Target, a putative transcriptional regulator or one domain of it: MPAPTASKSIDKQALTPLELEIMQVLWSAGPSTASEVVPQLAGNLAYNTVQTMLQVLLRKGRVKRVAEGRAYRYRATVTRERAAGSAISDLVKRMFGGSAEAMLLAMVDAGQVGAEDLQRARKALQAAEKSAEAAAKEARG

Starting binder, a 75-residue minibinder: MKKKNKDSSLSEKVRSLAKLLLRFFVKMAKEGIFIDEMLEFAYYASVFYPDDKDFQEGYEYFKKVKEENKKKKKQ

Modelled complex:
């Protein structure tokens, strides 16, 4: 799977494709141990590889963990929906100088959005911006 | 599963926005700007919504656009 090659990643701790796959498991299955994550991945990754990746995600603030016997149970710090919204919001800021309104107007001018779609897109952008703020707060806390 | 209306509603709003952005970005690709950002977007959309063929086709499209732009900058 090709890695994202954007010339300027706004997310200082951008997730690799493998890290994102692990996050998708946590979002879908909920809090999980490394042993529980392994069978859920598309590739046949070794347990030690998954455990290493979970430690990387922990350092990036994308997961938290609690001890559970001799293992750790990991959970995502933000929802999938907030992460997706955050990624889209950051992209819009880079491309349109932080003006979601300018983006929406350009889409209307290009015939891609009608008046009803504009209102829904505005709400989705507002939700995405709130998700980015919440994700930053949860990653710090 | 029905109890997750808030998360499901947000996910569908984000998917709808992403589809509109994808169509808009395909038109922008002819201008040759923001290629890296549009590829990043298409990749994320394809990962967040892996069952959506529009996003999969969009990702393949922007990979080709990036390769073509790379050839033009090889001087």
């Amino acid at each position: 799977m090709p890695a994202p090659t954007a010339s300027k990643s706004i997310d200082k701790q951008a997730l690799t494709p493998l890290e994102l796959e692990i996050m998708q498991v946590l979002w879908s299955a909920g809090p999980s141990t490394a042993s529980e994550v392994v069978p859920q991945l598309a590739g046949n990754l070794a347990y030690n590889t998954v455990q290493t990746m979970l430690q990387v995600l922990l350092r990036k603030g994308r997961v938290k963990r609690v001890a559970e016997g001799r293992a750790y149970r990991y959970r995502a710090t933000v929802t999938r929906e907030r992460a997706a919204g955050s990624a889209i919001s950051d992209l819009v800021k880079r491309m349109f100088g932080g003006s979601a309104e300018a983006m929406l107007l350009a889409m209307v001018d290009a015939g891609q959005v009608g008046a009803e779609d504009l209102q829904r897109a505005r709400k989705a952008l507002q939700a995405a911006e709130k998700s980015a703020e919440a994700a930053a707060k949860e990653a710090r806390g | 599963m029905k109890k997750k209306n808030k998360d499901s509603s947000l996910s569908e709003k984000v998917r709808s926005l992403a589809k509109l952005l994808l169509r808009f970005f395909v038109k922008m690709a002819k201008e040759g700007i923001f290629i890296d950002e549009m590829l990043e977007f298409a990749y994320y959309a394809s990962v967040f919504y892996p069952d959506d063929k529009d996003f999969q086709e969009g990702y393949e499209y922007f990979k080709k656009v990036k390769e073509e732009n790379k050839k033009k900058k090889k001087q």

The site was mostly helical and rich in nonpolar side chains. The binder's first helix lay against target residues including M95, F96, M103, M107 and A121, while its second reached from the target's P17 and L20 to A84, I88 and R94. All structures and binding outcomes here were computed, not measured. Each variant was compared with the reference, the best design up to that point, and every swap position belongs to the binder.

The first variant combined D to E at position 7, L to M at position 10 and E to P at position 37, and predicted affinity was essentially unchanged. Positions 7 and 10 only grazed the target before and after, and proline rested on the target's M95 as glutamate had. The starting design remained the reference.

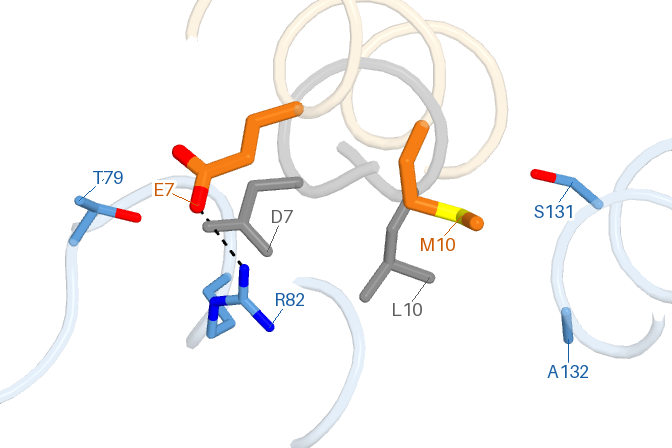
L to M at position 10 and D to E at position 7 near target T79, R82 and S131, with the old binder overlaid on the new pose, old side chains gray, new ones orange and target residues blue. These views use one predicted model apiece and draw its polar contacts as dashes; the text goes by what most predictions agree on, which may be fewer bonds.

With L to I at position 21 and Y to Q at position 44, predicted affinity rose sharply. In the first helix, leucine had touched the target's M103 and M107, whereas isoleucine met I88, L91 and M103. In the second, position 44 shifted from the target's A87 to its L20. The binder's L17 also reached target I88, and its Y43 gained a hydrogen bond to the backbone of target P17. Both helices may have seated better, though neither swap could be credited alone. This became the reference.

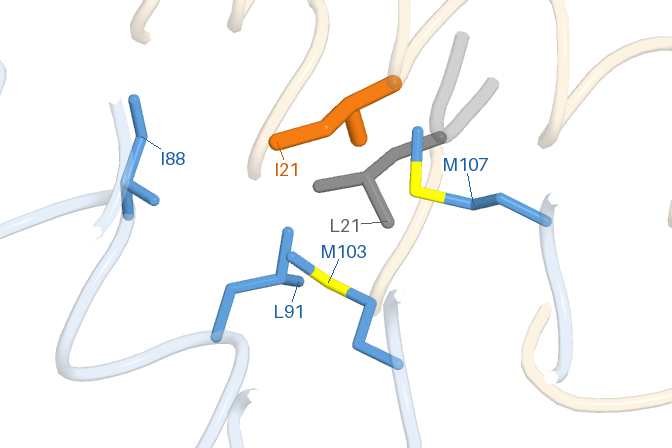
L to I at position 21, with target I88, L91, M103 and M107.

Pairing F to Y at position 24 with E to A at position 37 had a strongly negative predicted effect. Phenylalanine had sat among the target's F96, A106, M107 and A110, while tyrosine touched only M107 and Q112. Alanine still met target M95. The ring's altered seating may have mattered, but the two swaps were not separated.

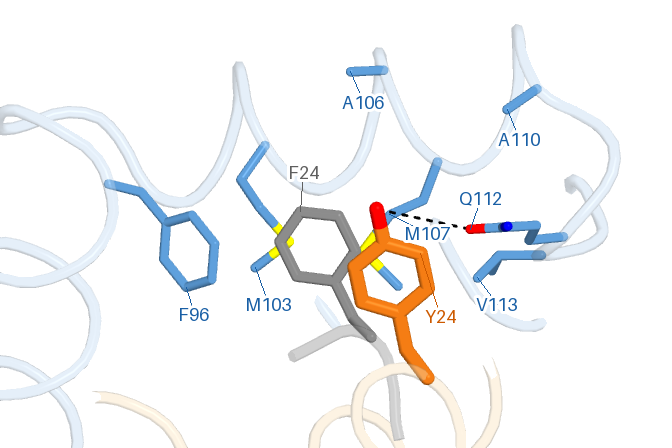
F to Y at position 24, with target F96, A106, M107, A110 and Q112.

F to E at position 24, on its own, was expected to hurt badly. The binder could no longer be placed reliably, probably because a carboxylate is costly to bury in the nonpolar pocket that the ring had filled.

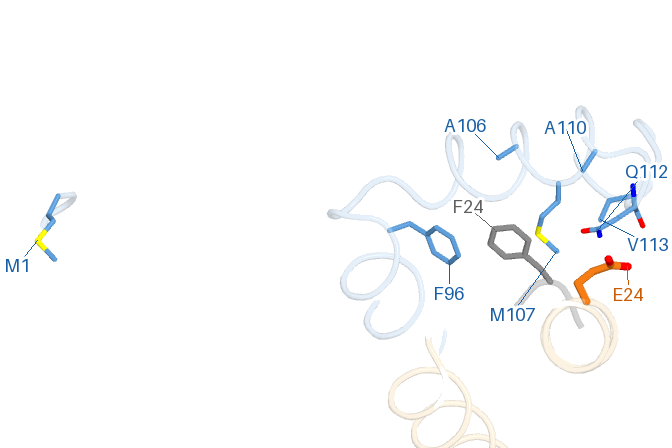
F to E at position 24, with target F96, A106, M107 and A110.

For F to W at position 24, predicted affinity fell. Tryptophan kept the target's F96, A106 and M107 and added M103 and Q112, but lost A110, and the binder's M28 left target M95. The larger ring may have nudged the helix out of place.

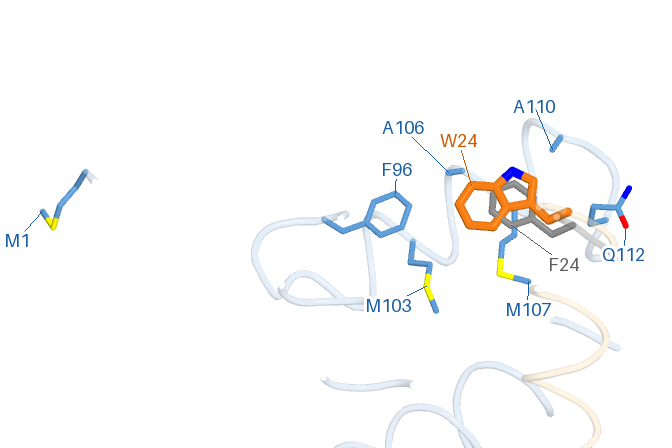
F to W at position 24, with target F96, M103, A106, M107 and Q112.

Three swaps came together next, L to Y at position 10, L to P at position 17 and L to F at position 20, and predicted affinity fell steeply, leaving no dependable pose. The binder's L17 had lain against target I88, A121, A124 and L125. Proline would remove much of that packing and disrupt the helix, making it the likeliest cause, though not an isolated one.

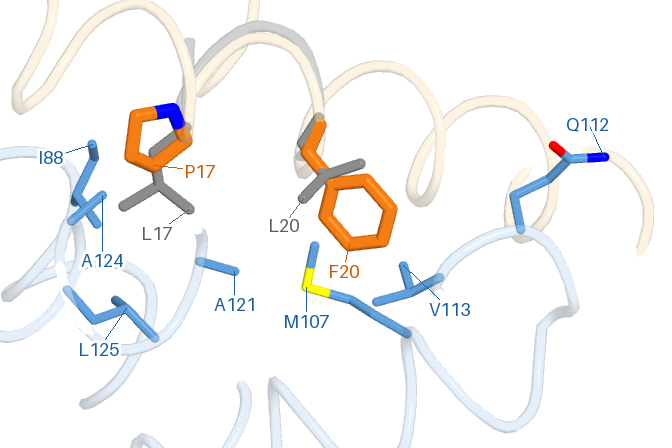
L to F at position 20 and L to P at position 17, overlaid on the reference pose near target I88, M107, V113 and A121.

The predicted effect of L to M at position 20 with F to W at position 48 was negative. Methionine kept the target's V113 but traded M107 for A121. At the end of the second helix, tryptophan gained a backbone hydrogen bond to target R80 but lost W27 and A83. The binder's Y43 also lost its hydrogen bond, suggesting a poorer overall fit.

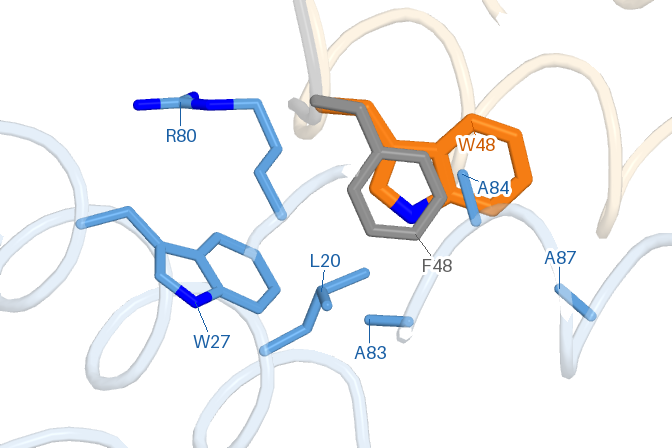
F to W at position 48, with target W27, R80, A83, A84 and A87.

F to V at position 24 with K to L at position 27 was expected to hurt greatly, and the binding pose was uncertain. Valine was probably too short to fill the ring's pocket, while leucine replaced a polar side chain that had lain against the target's Q112.

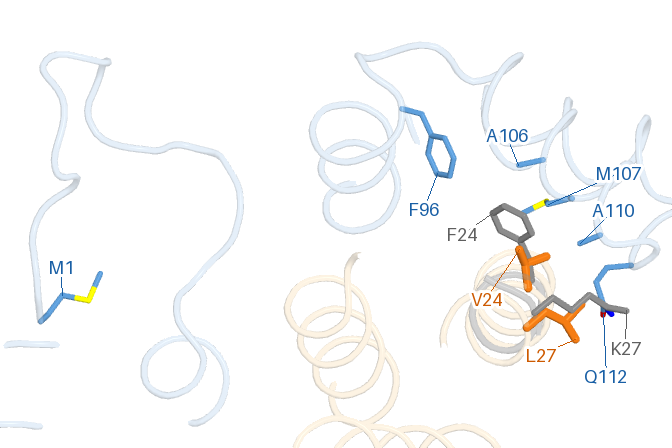
F to V at position 24 and K to L at position 27, with target F96, M107, A110 and Q112.

When L to V at position 20 accompanied K to Q at position 27, predicted affinity dropped a long way. Valine only brushed the target's M107 and V113, where leucine had packed, and the binder's L17 and I21 both left target I88. Glutamine hydrogen-bonded to target Q112 and the binder's D7 formed a salt bridge with target R82, but these apparently could not offset the looser packing.

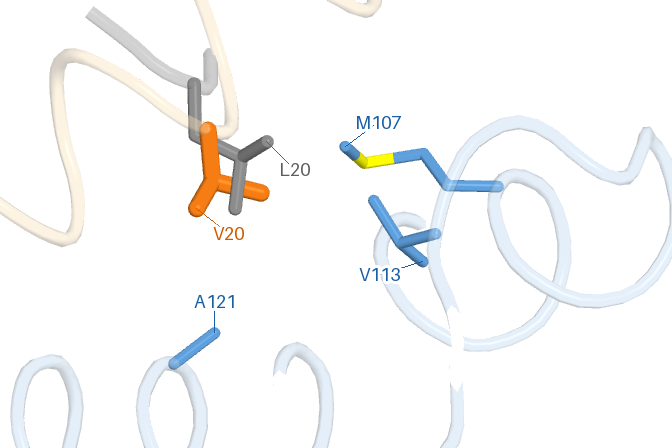
L to V at position 20, with target M107, V113 and A121.

Combining F to L at position 24 with F to K at position 48 gave a large negative predicted effect and no trustworthy pose. Both helices lost an aromatic ring, and lysine brought a charge to a largely nonpolar patch beside the target's R80. Either swap could have been responsible.

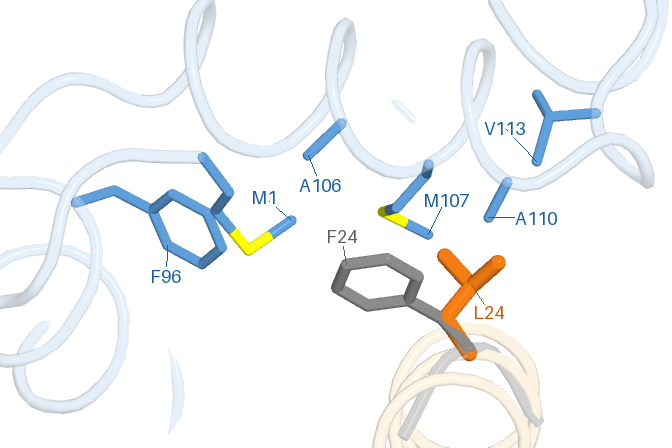
F to L at position 24, overlaid on the reference pose near target F96, A106, M107 and A110.

Another variant carried A to G at position 18, F to Y at position 24 and E to S at position 40, and predicted affinity fell markedly. Tyrosine exchanged the target's F96 for Q112, serine gave up the salt bridge to target R94, and glycine lost a faint contact with target I88. Glycine also tends to destabilize helices, so several explanations were possible.

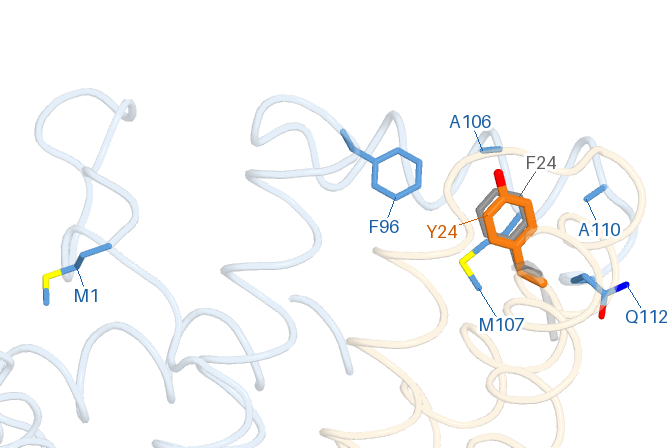
F to Y at position 24, with target F96, A106, M107, A110 and Q112.

Y to E at position 43 alone was expected to hurt considerably. Tyrosine had covered the target's P17 and L20 and hydrogen-bonded to the P17 backbone. Glutamate kept only the P17 packing, and its charge may have sat poorly near the target's E21.

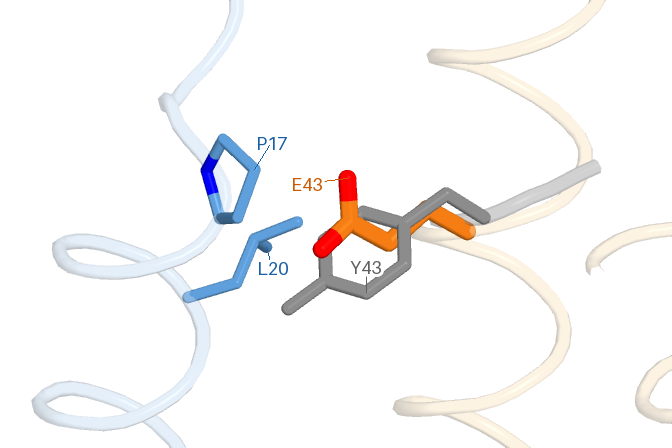
Y to E at position 43, with target P17 and L20.

F to I at position 48 had a positive predicted effect. Isoleucine gave up the target's W27 and A87, kept R80, A83 and A84, and added L20 and a backbone hydrogen bond to R80. The binder's F41 now reached target A87 and its V47 reached target E21. The smaller side chain perhaps let the second helix settle closer, although this brought the binder's E40 near the like-charged target D90. The variant became the reference.

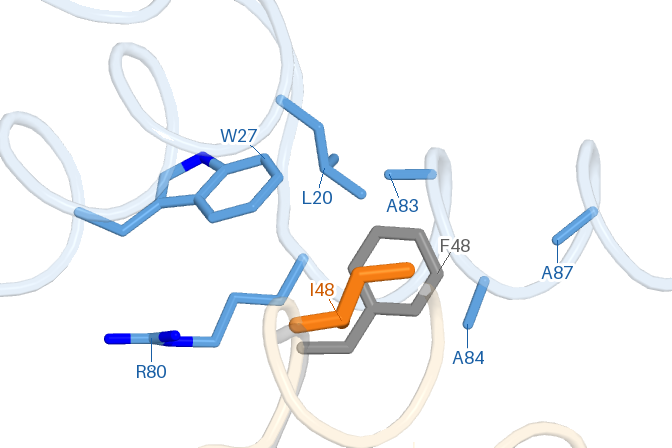
F to I at position 48, with target L20, R80, A83 and A84.

With K to M at position 13, F to Y at position 24 and N to H at position 69, predicted affinity rose. Methionine kept the target's A124 and added K123, while position 69, in the third helix, stayed clear of the target. Tyrosine lost target F96 but held A106, M107, A110 and Q112. It was therefore acceptable here, despite appearing in two poorer variants, though its own contribution was unknown. All three swaps entered the reference.

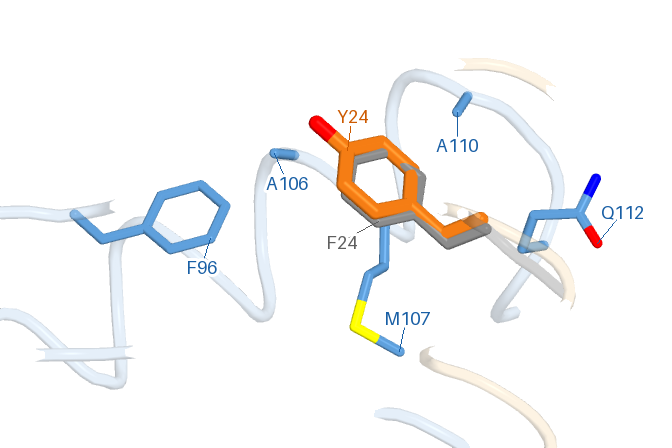
F to Y at position 24, with target F96, A106, M107, A110 and Q112.

I to F at position 33, E to A at position 37 and Y to F at position 49 were together expected to hurt. Loop position 33 remained off the target, position 37 still met target M95, and position 49 still met target A84. The contacts did not explain the decline.

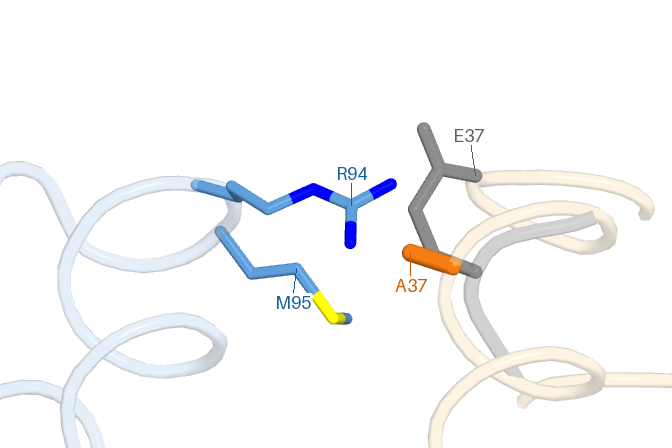
E to A at position 37, with target R94 and M95.

For E to P at position 37, Y to F at position 43 and I to V at position 48, the predicted effect was strongly negative. Phenylalanine lacked the hydroxyl that by then bonded to the target's E21, and valine lost target L20, A83 and A84, keeping only R80. Proline touched target R94 and M95 and had appeared in a neutral variant earlier, so the other two swaps seemed likelier causes.

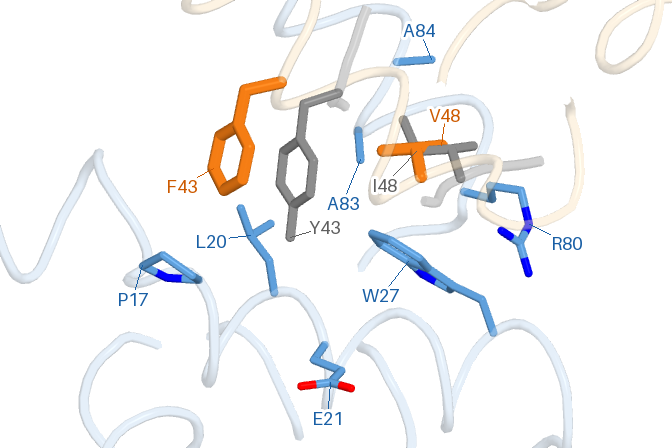
I to V at position 48 and Y to F at position 43, with target P17, L20, E21, R80, A83 and A84.

The best design carried M13, I21, Y24, Q44, I48 and H69. Its predicted affinity was far above that of the start, and its modelled interface was confident.

Final binder: MKKKNKDSSLSEMVRSLAKLILRYFVKMAKEGIFIDEMLEFAYQASVIYPDDKDFQEGYEYFKKVKEEHKKKKKQ

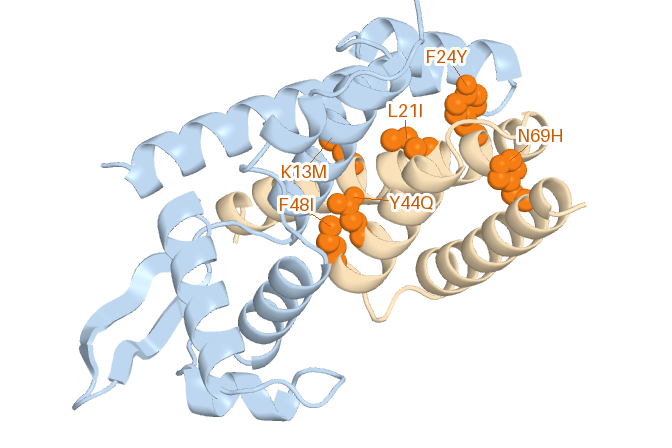
The final complex, with the target pale blue, the binder pale orange and side chains that differ from the start as orange spheres.

For this target, the predictions favored closely fitted nonpolar side chains on two helices. On the first, the binder's L17 and I21 packed around target I88, with L17 also covering A121 to L125, and its F25 met target L91 and M95. Position 24 suited phenylalanine or, in the right company, tyrosine against target A106, M107 and A110, and leucine was the safest choice at position 20. On the second helix, the predictions favored tyrosine at 43 for packing and hydrogen bonding near target P17 and E21, and isoleucine at 48 against target L20, A83 and A84. The best design also kept glutamine at 44 and the salt bridge from its E40 to target R94. The clearest things to avoid were glutamate at 24 or 43 and tryptophan at 24. Proline at 17, glycine at 18, valine at 20, 24 or 48, and lysine at 48 were suspect, though each was tried only alongside other swaps.